Antibody Edits at a Loop and Helix Surface of a MazG Domain

The surface covered by the binder comprised an exposed loop, rich in proline and aromatic residues, the helical segments on either side of it, and a second loop nearby. It belonged to an NTP pyrophosphohydrolase MazG putative catalytic core domain-containing protein from Pseudomonadota, and the binder was an antibody Fv. All structures and effects on binding were computed, and none was measured.

Target sequence: MTDPKFIELIEAATKEAEKAMLKFPQPNYVLLKIAEEAGEVVKEGVHCSEGRGDYKNLKTEITQVIAMLYRLHQEGDQTIGLEPIKNF

Starting design: VH: EVQLVQSGAEVKKPGESLKISCQAFGYTSEYHIDEWIRQMPGQGLEWIGLITPLLSLTNYNENFKGQATLSADKSSSTAYLQWSSLKASDTAMYFCARDEPDDRYGPVFQYWGQGTMVTVSS VL: DVVMTQTPLSLPVTPGEPASISCTSGQSVQSKYGVNFLHWYLQKPGQSPKLLIYKASNRDSGVPDRFSGSGSGTDFTLKISRVEAEDVGVYFCSQSIKPPRTFGQGTKLEIK

Structure prediction before any mutation:
Amino acid sequence: MTDPKFIELIEAATKEAEKAMLKFPQPNYVLLKIAEEAGEVVKEGVHCSEGRGDYKNLKTEITQVIAMLYRLHQEGDQTIGLEPIKNF
Amino acid sequence: EVQLVQSGAEVKKPGESLKISCQAFGYTSEYHIDEWIRQMPGQGLEWIGLITPLLSLTNYNENFKGQATLSADKSSSTAYLQWSSLKASDTAMYFCARDEPDDRYGPVFQYWGQGTMVTVSS
Amino acid sequence: DVVMTQTPLSLPVTPGEPASISCTSGQSVQSKYGVNFLHWYLQKPGQSPKLLIYKASNRDSGVPDRFSGSGSGTDFTLKISRVEAEDVGVYFCSQSIKPPRTFGQGTKLEIK
Repeated sequence: MTDPKFIELIEAATKEAEKAMLKFPQPNYVLLKIAEEAGEVVKEGVHCSEGRGDYKNLKTEITQVIAMLYRLHQEGDQTIGLEPIKNF
Repeated sequence: EVQLVQSGAEVKKPGESLKISCQAFGYTSEYHIDEWIRQMPGQGLEWIGLITPLLSLTNYNENFKGQATLSADKSSSTAYLQWSSLKASDTAMYFCARDEPDDRYGPVFQYWGQGTMVTVSS
Repeated sequence: DVVMTQTPLSLPVTPGEPASISCTSGQSVQSKYGVNFLHWYLQKPGQSPKLLIYKASNRDSGVPDRFSGSGSGTDFTLKISRVEAEDVGVYFCSQSIKPPRTFGQGTKLEIK
């Protein structure tokens, strides 16, 4: 069974992504943004493990990665002609 | 703040090859896009192509496929444009430009190098 | 390819007077949510181009408010409310809605 807290996180990320798609439509560097947000998760995760990070920030970075993955699914990445993943 | 510094002017003969460099200073984001544009004398601008070093992905203007080759050295923050078998019509100022994945701007040419003048004559 | 056409190609202006540059695209540069991927660059004499206006109407950081952009779809305008001597150069419009990235021919603004 899926953890209710993780479902809430996914729902928040989806809403953030839908807002971003309206405000910052394609063409947009979706793939590069996914890589950037994933890097922020790694960076903040290491900082938290060293006792100098903030788990609230880590949760925010996780939400942003999920938002960008949702965006890739819905729109693809038009800067390189990548089709919406949902079409497959 | 990013500063792009290009290699110096070159004088070439038809049939020779070209390799020009563009080194970035200041900001060292690895999530950038390096682009190349040329400007023929007294003329407008032509997009040559781009490279995303993180993704190892290149996109070329169809007009320059087979002539232009883009590469990058992430360790030195340097992008390269290679051009095979130059013609007199390739005489131009060659610019590098850099873009970063910023939602507000979308795809633009945010930062520009100073240009490299390439003269191809017999 | 999205063809970009600028008029005029040469624009002599008396300091303190307004200037207007037109850019027309052969295909719409507007996304499905109404955002126009049309940008303006200024190339001052002896310099590389510099971003002036992005997404039709947004001034880049440090650009004076005498510069304004407008338009939608295929027809765009850059206006300078009062031309100053430092505004001399070649103005280019450019689209980024689809590859290849393309530019207008340029408008050379000069002080007469």

Residues are numbered sequentially along each chain, not by an antibody scheme. At the outset, the light chain covered target M21, L22 and P25 to P27. Heavy-chain CDR-H3 lay across the stretch from target F24 to K33, while CDR-H1 and CDR-H2 met the helix carrying L32, A35 and E36.

(1) Heavy-chain D103E ranked about the same as the starting design, which was retained. This CDR-H3 residue stayed against target F24 but exchanged a hydrogen bond to N28 for a salt bridge with R71. The two polar interactions may have been of similar worth.

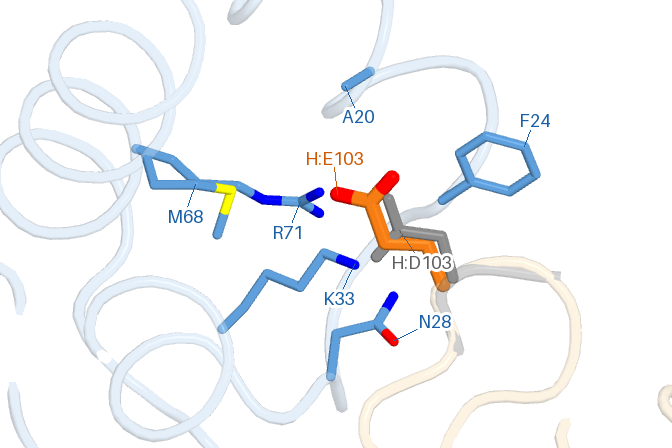
Heavy-chain D103E is shown near target F24, N28 and R71, with the old side chain gray, the new one orange and target residues blue. Throughout, dashed lines are the polar contacts of just the one model drawn; the text follows the consensus of the predictions, so the two can differ.

(2) Heavy-chain D99S + D103L ranked better and became the current lead. S99 gave up the aspartate's hydrogen bond and packing with target Y29. L103 rested against target F24, N28, K33 and M68, with a backbone hydrogen bond to N28. Heavy-chain P101 also gained a backbone hydrogen bond to target K33, although heavy-chain E100 approached the like-charged target E36. Leucine plausibly suited this partly nonpolar pocket, but neither edit was tested alone.

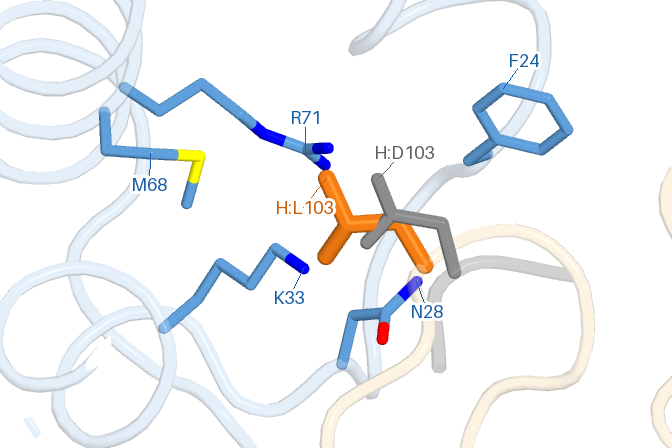
Heavy-chain D103L is shown among target F24, N28, K33 and M68.

(3) Heavy-chain P101L + Y105R was expected to help, and both edits were carried forward. Proline had met target L32 and K33, whereas leucine spanned Y29, K33 and E36. Neither residue at heavy-chain position 105 engaged the target consistently. Heavy-chain S99 gained a hydrogen bond to target Y29, as did heavy-chain N59 to the backbone of target I80. Leucine's reach offered one explanation, though the two contributions were not separated.

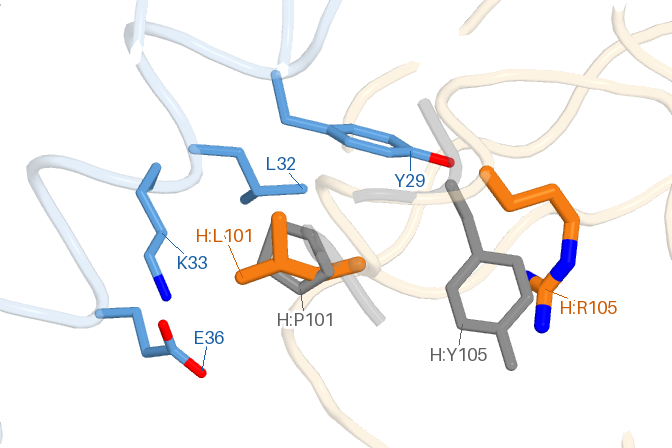
Heavy-chain P101L + Y105R is shown with target Y29, L32, K33 and E36.

(4) Heavy-chain S99T + L101Y ranked far worse than the current lead. The candidate could not be placed reliably on the target, so its contacts were unknown. Added bulk at either position might have crowded target Y29, which both original residues had touched.

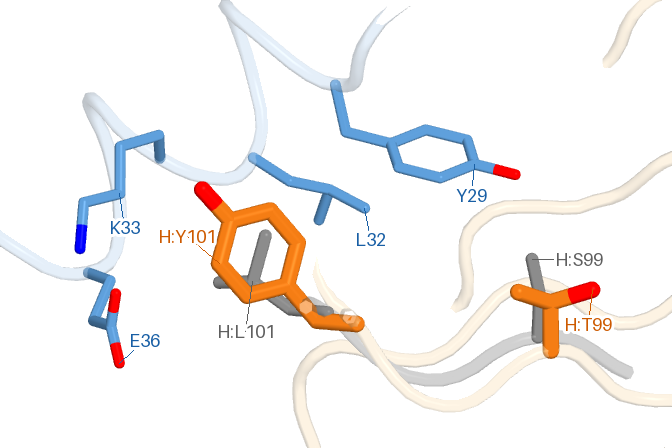
Heavy-chain S99T + L101Y is shown with target Y29, L32, K33 and E36.

(5) For heavy-chain Y31S + L101M, the predicted effect was strongly negative. In the current lead, Y31 of CDR-H1 lay against target L32, A35 and E36, and L101 against Y29, K33 and E36. No dependable binding geometry emerged after the edits. Loss of the aromatic ring was a possible cause, which this pair alone could not establish.

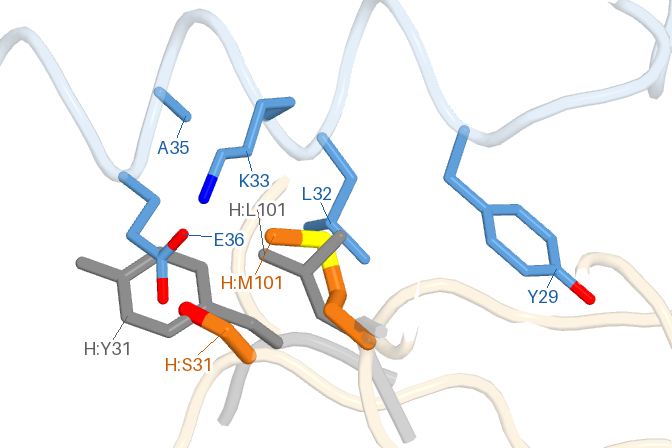
Heavy-chain Y31S + L101M is shown with target Y29, L32, A35 and E36.

(6) Heavy-chain I33F + light-chain I97Y was expected to hurt. The phenylalanine kept isoleucine's contact with target Y29 and added L32 and T79, while the CDR-L3 tyrosine stayed on target P27. However, heavy-chain L54, L103 and P107 lost their packing with target L32, Y29 and N28, respectively. One or both rings may have displaced well-seated neighbours.

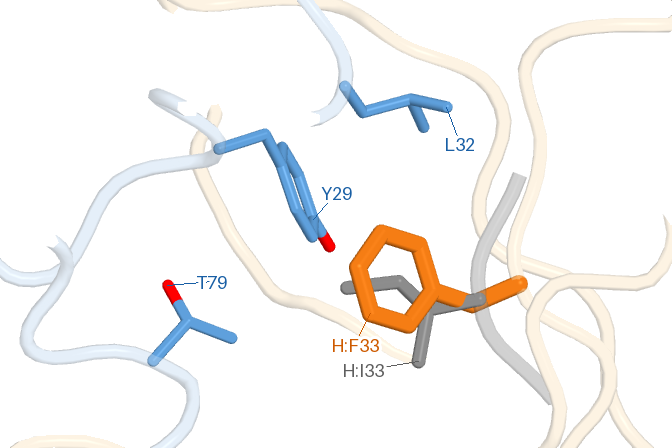
Heavy-chain I33F is shown beside target Y29, L32 and T79.

(7) Heavy-chain R104K ranked worse. Arginine had lain against target F24, which lysine only grazed, and amid other shifts heavy-chain E100 lost its backbone hydrogen bond to target Y29. Because the charge was preserved, arginine's length and flat guanidinium group probably made it the better partner for the ring.

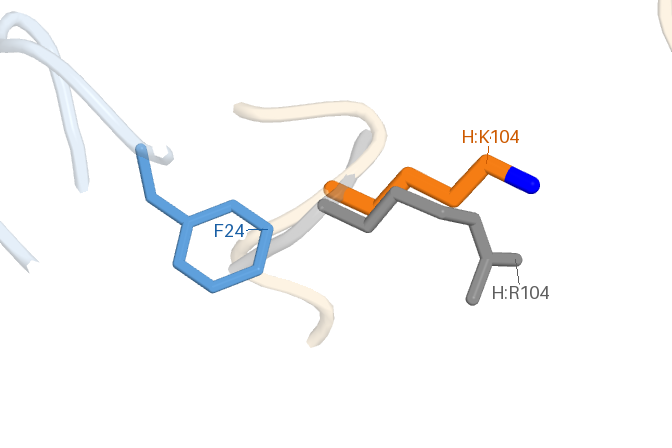
Heavy-chain R104K is shown beside target F24.

(8) The predicted effect of heavy-chain L55W + light-chain P99T was strongly negative. In CDR-H2, leucine's contact with target L31 gave way to tryptophan's with L32 and A35. Light-chain position 99 remained peripheral, only brushing target T79. Hydrogen bonds from heavy-chain S99 and E100 to target Y29, and from heavy-chain N59 to target I80, disappeared. Either the bulky indole or the loss of proline's rigidity could have shifted the interface.

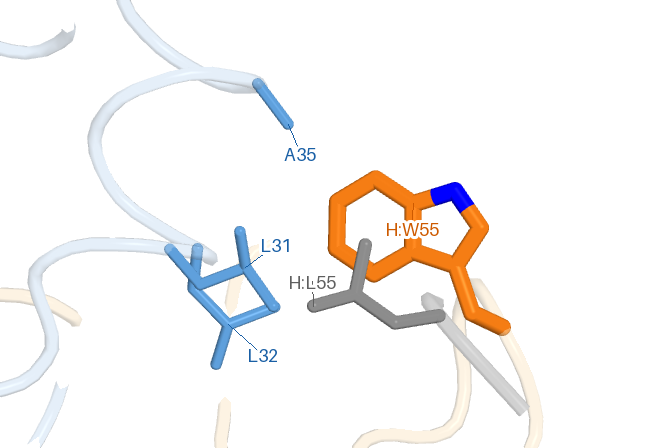
Heavy-chain L55W is shown with target L31, L32 and A35.

(9) Heavy-chain L101M ranked better and became the current lead. Methionine kept leucine's contacts with target Y29, K33 and E36 and added L32, which also gained heavy-chain I33 as a partner while losing heavy-chain Y31. A flexible, unbranched side chain seemed to follow this surface more closely. The result also implicated heavy-chain Y31S in the large decline of candidate 5.

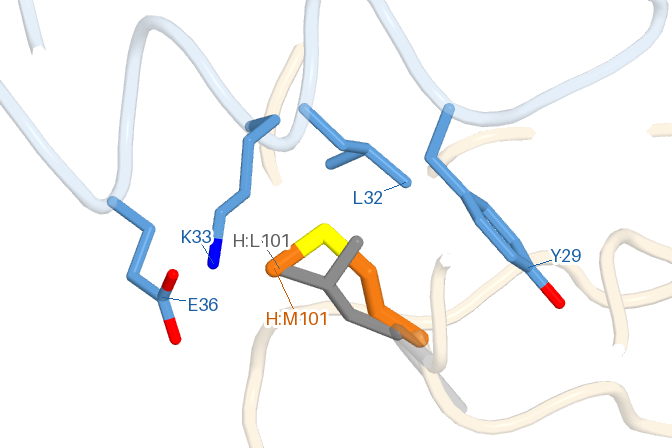
Heavy-chain L101M is shown among target Y29, L32, K33 and E36.

(10) Heavy-chain M101F was expected to hurt. Phenylalanine touched target Y29, L32, K33 and E36, just as methionine had, so the contacts did not explain the decline. A rigid ring may simply have fitted the space less well.

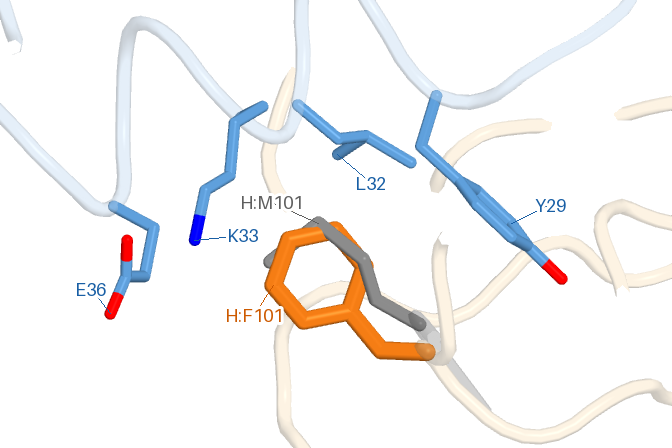
Heavy-chain M101F is shown among target Y29, L32, K33 and E36.

(11) The predicted effect of heavy-chain L103V was roughly neutral, and leucine was kept. Valine lost contact with target Y29 but preserved the packing with F24 and K33 and the backbone hydrogen bond to N28. A smaller aliphatic residue apparently sufficed here.

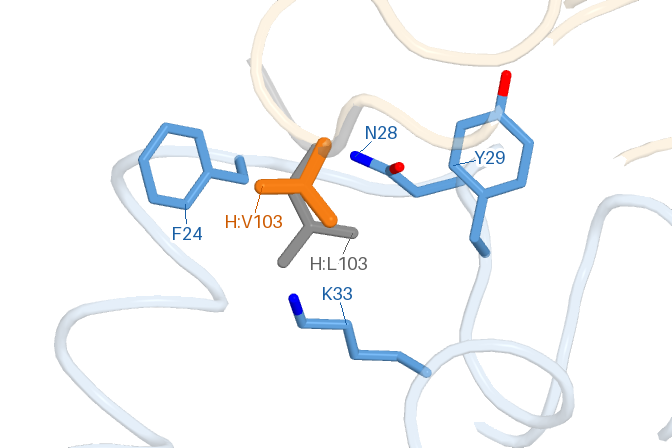
Heavy-chain L103V is shown with target F24, N28, Y29 and K33.

(12) Light-chain F37Y ranked worse. This CDR-L1 phenylalanine had covered target P25, Q26 and P27. Tyrosine formed hydrogen bonds to the backbone of P25 and Q26 but no longer packed against P25. The new bonds may not have repaid that loss and the cost of burying a hydroxyl.

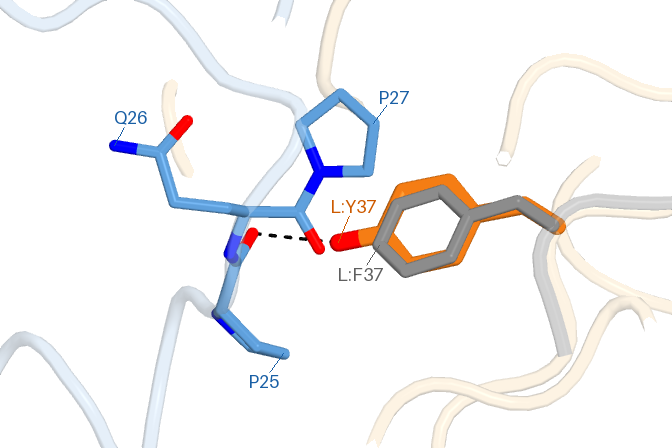
Light-chain F37Y is shown beside target P25, Q26 and P27.

(13) Heavy-chain S99E + light-chain Y33N was expected to hurt considerably. Glutamate kept the hydrogen bond to target Y29 and added packing there, but heavy-chain E100 lost its backbone bond to that residue. Asparagine replaced tyrosine's broad contact with target M21, L22 and P25 with a hydrogen bond to the M21 backbone. Both the lost nonpolar coverage and the added charge could have contributed.

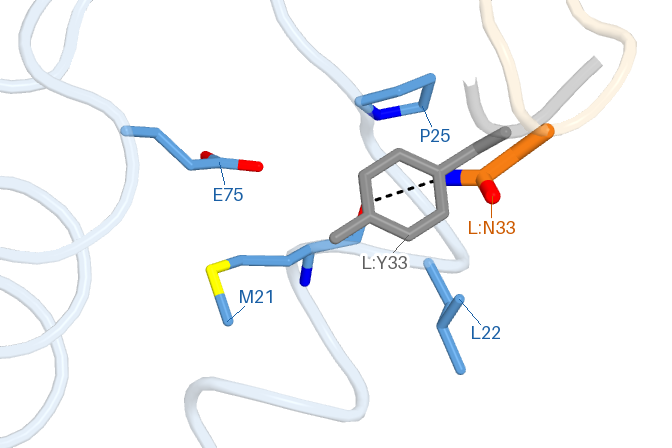
Light-chain Y33N is shown with target M21, L22 and P25.

(14) Heavy-chain R104M + light-chain F37Y ranked worse. Methionine lay against target F24 as arginine had, while tyrosine again traded packing on target P25 for hydrogen bonds to the loop backbone. Since F37Y had ranked worse alone, it could account for the decline, and R104M did not rescue it.

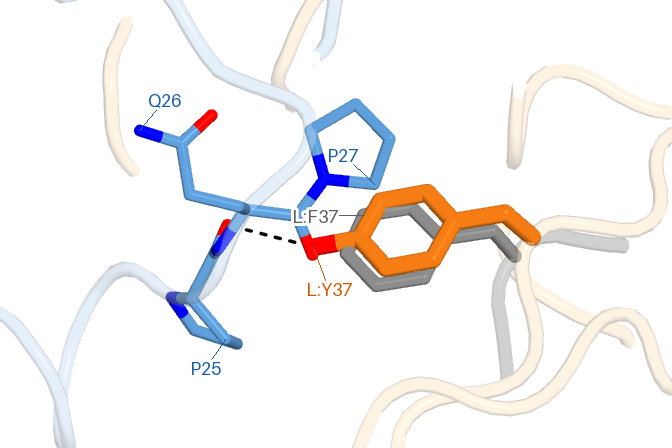
Light-chain F37Y is shown with target P25, Q26 and P27.

(15) For heavy-chain M101K + light-chain F37Y, the predicted effect was strongly negative. The original residues had covered target Y29, L32, K33, E36 and P25 to P27, but the edited antibody had no reliable placement. The decline exceeded that of F37Y alone, suggesting that lysine was poorly tolerated beside target L32 and the positive K33, despite the nearby E36.

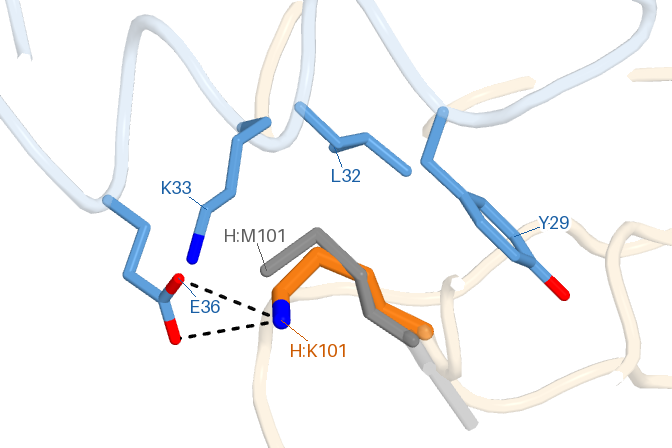
Heavy-chain M101K is shown with target Y29, L32, K33 and E36.

(16) Heavy-chain D102E + light-chain I97M ranked about level with the current lead and was not adopted. Either acid only skimmed target N28 and Y29, and methionine took over isoleucine's contact with target P27. Heavy-chain I33 lost contact with target L32, but the conserved chemistry apparently left the fit much the same.

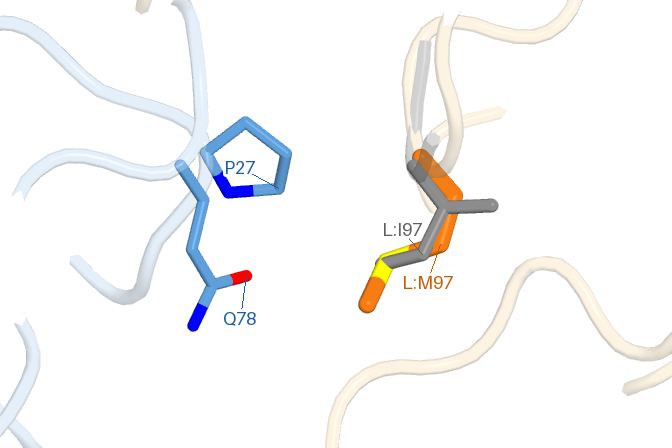
Light-chain I97M is shown near target P27 and Q78.

The best design overall was candidate 9, carrying heavy-chain D99S + P101M + D103L + Y105R. It ranked far better than the start, and its interface was predicted with moderate confidence.

Final design: VH: EVQLVQSGAEVKKPGESLKISCQAFGYTSEYHIDEWIRQMPGQGLEWIGLITPLLSLTNYNENFKGQATLSADKSSSTAYLQWSSLKASDTAMYFCARSEMDLRRGPVFQYWGQGTMVTVSS VL: DVVMTQTPLSLPVTPGEPASISCTSGQSVQSKYGVNFLHWYLQKPGQSPKLLIYKASNRDSGVPDRFSGSGSGTDFTLKISRVEAEDVGVYFCSQSIKPPRTFGQGTKLEIK

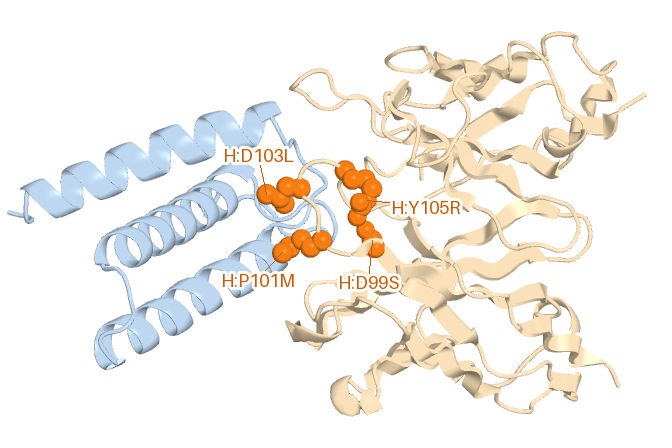
The whole final complex is shown with the target pale blue, the binder pale orange and the side chains that differ from the start as orange spheres.

Taken together, the predictions favored a CDR-H3 fitted closely around target F24, Y29, L32 and K33. On the heavy chain, this meant flexible, nonpolar methionine at 101, leucine or valine at 103, and arginine at 104, with the small S99 and the backbones of E100 and G106 hydrogen bonding to target Y29. Around this core they favored keeping aromatic coverage: heavy-chain Y31 on target A35 and E36, light-chain F37 on target P25 to P27 and, less certainly, light-chain Y33 on target M21, L22 and P25.

The predictions disfavored a ring or a lysine at heavy-chain 101, lysine at heavy-chain 104, and an added hydroxyl at light-chain 37. Larger aromatics at heavy-chain 33 and 55 and light-chain 97 also ranked worse, though only paired edits tested them. On this surface, neither extra bulk nor an extra polar bond was enough by itself to improve predicted binding.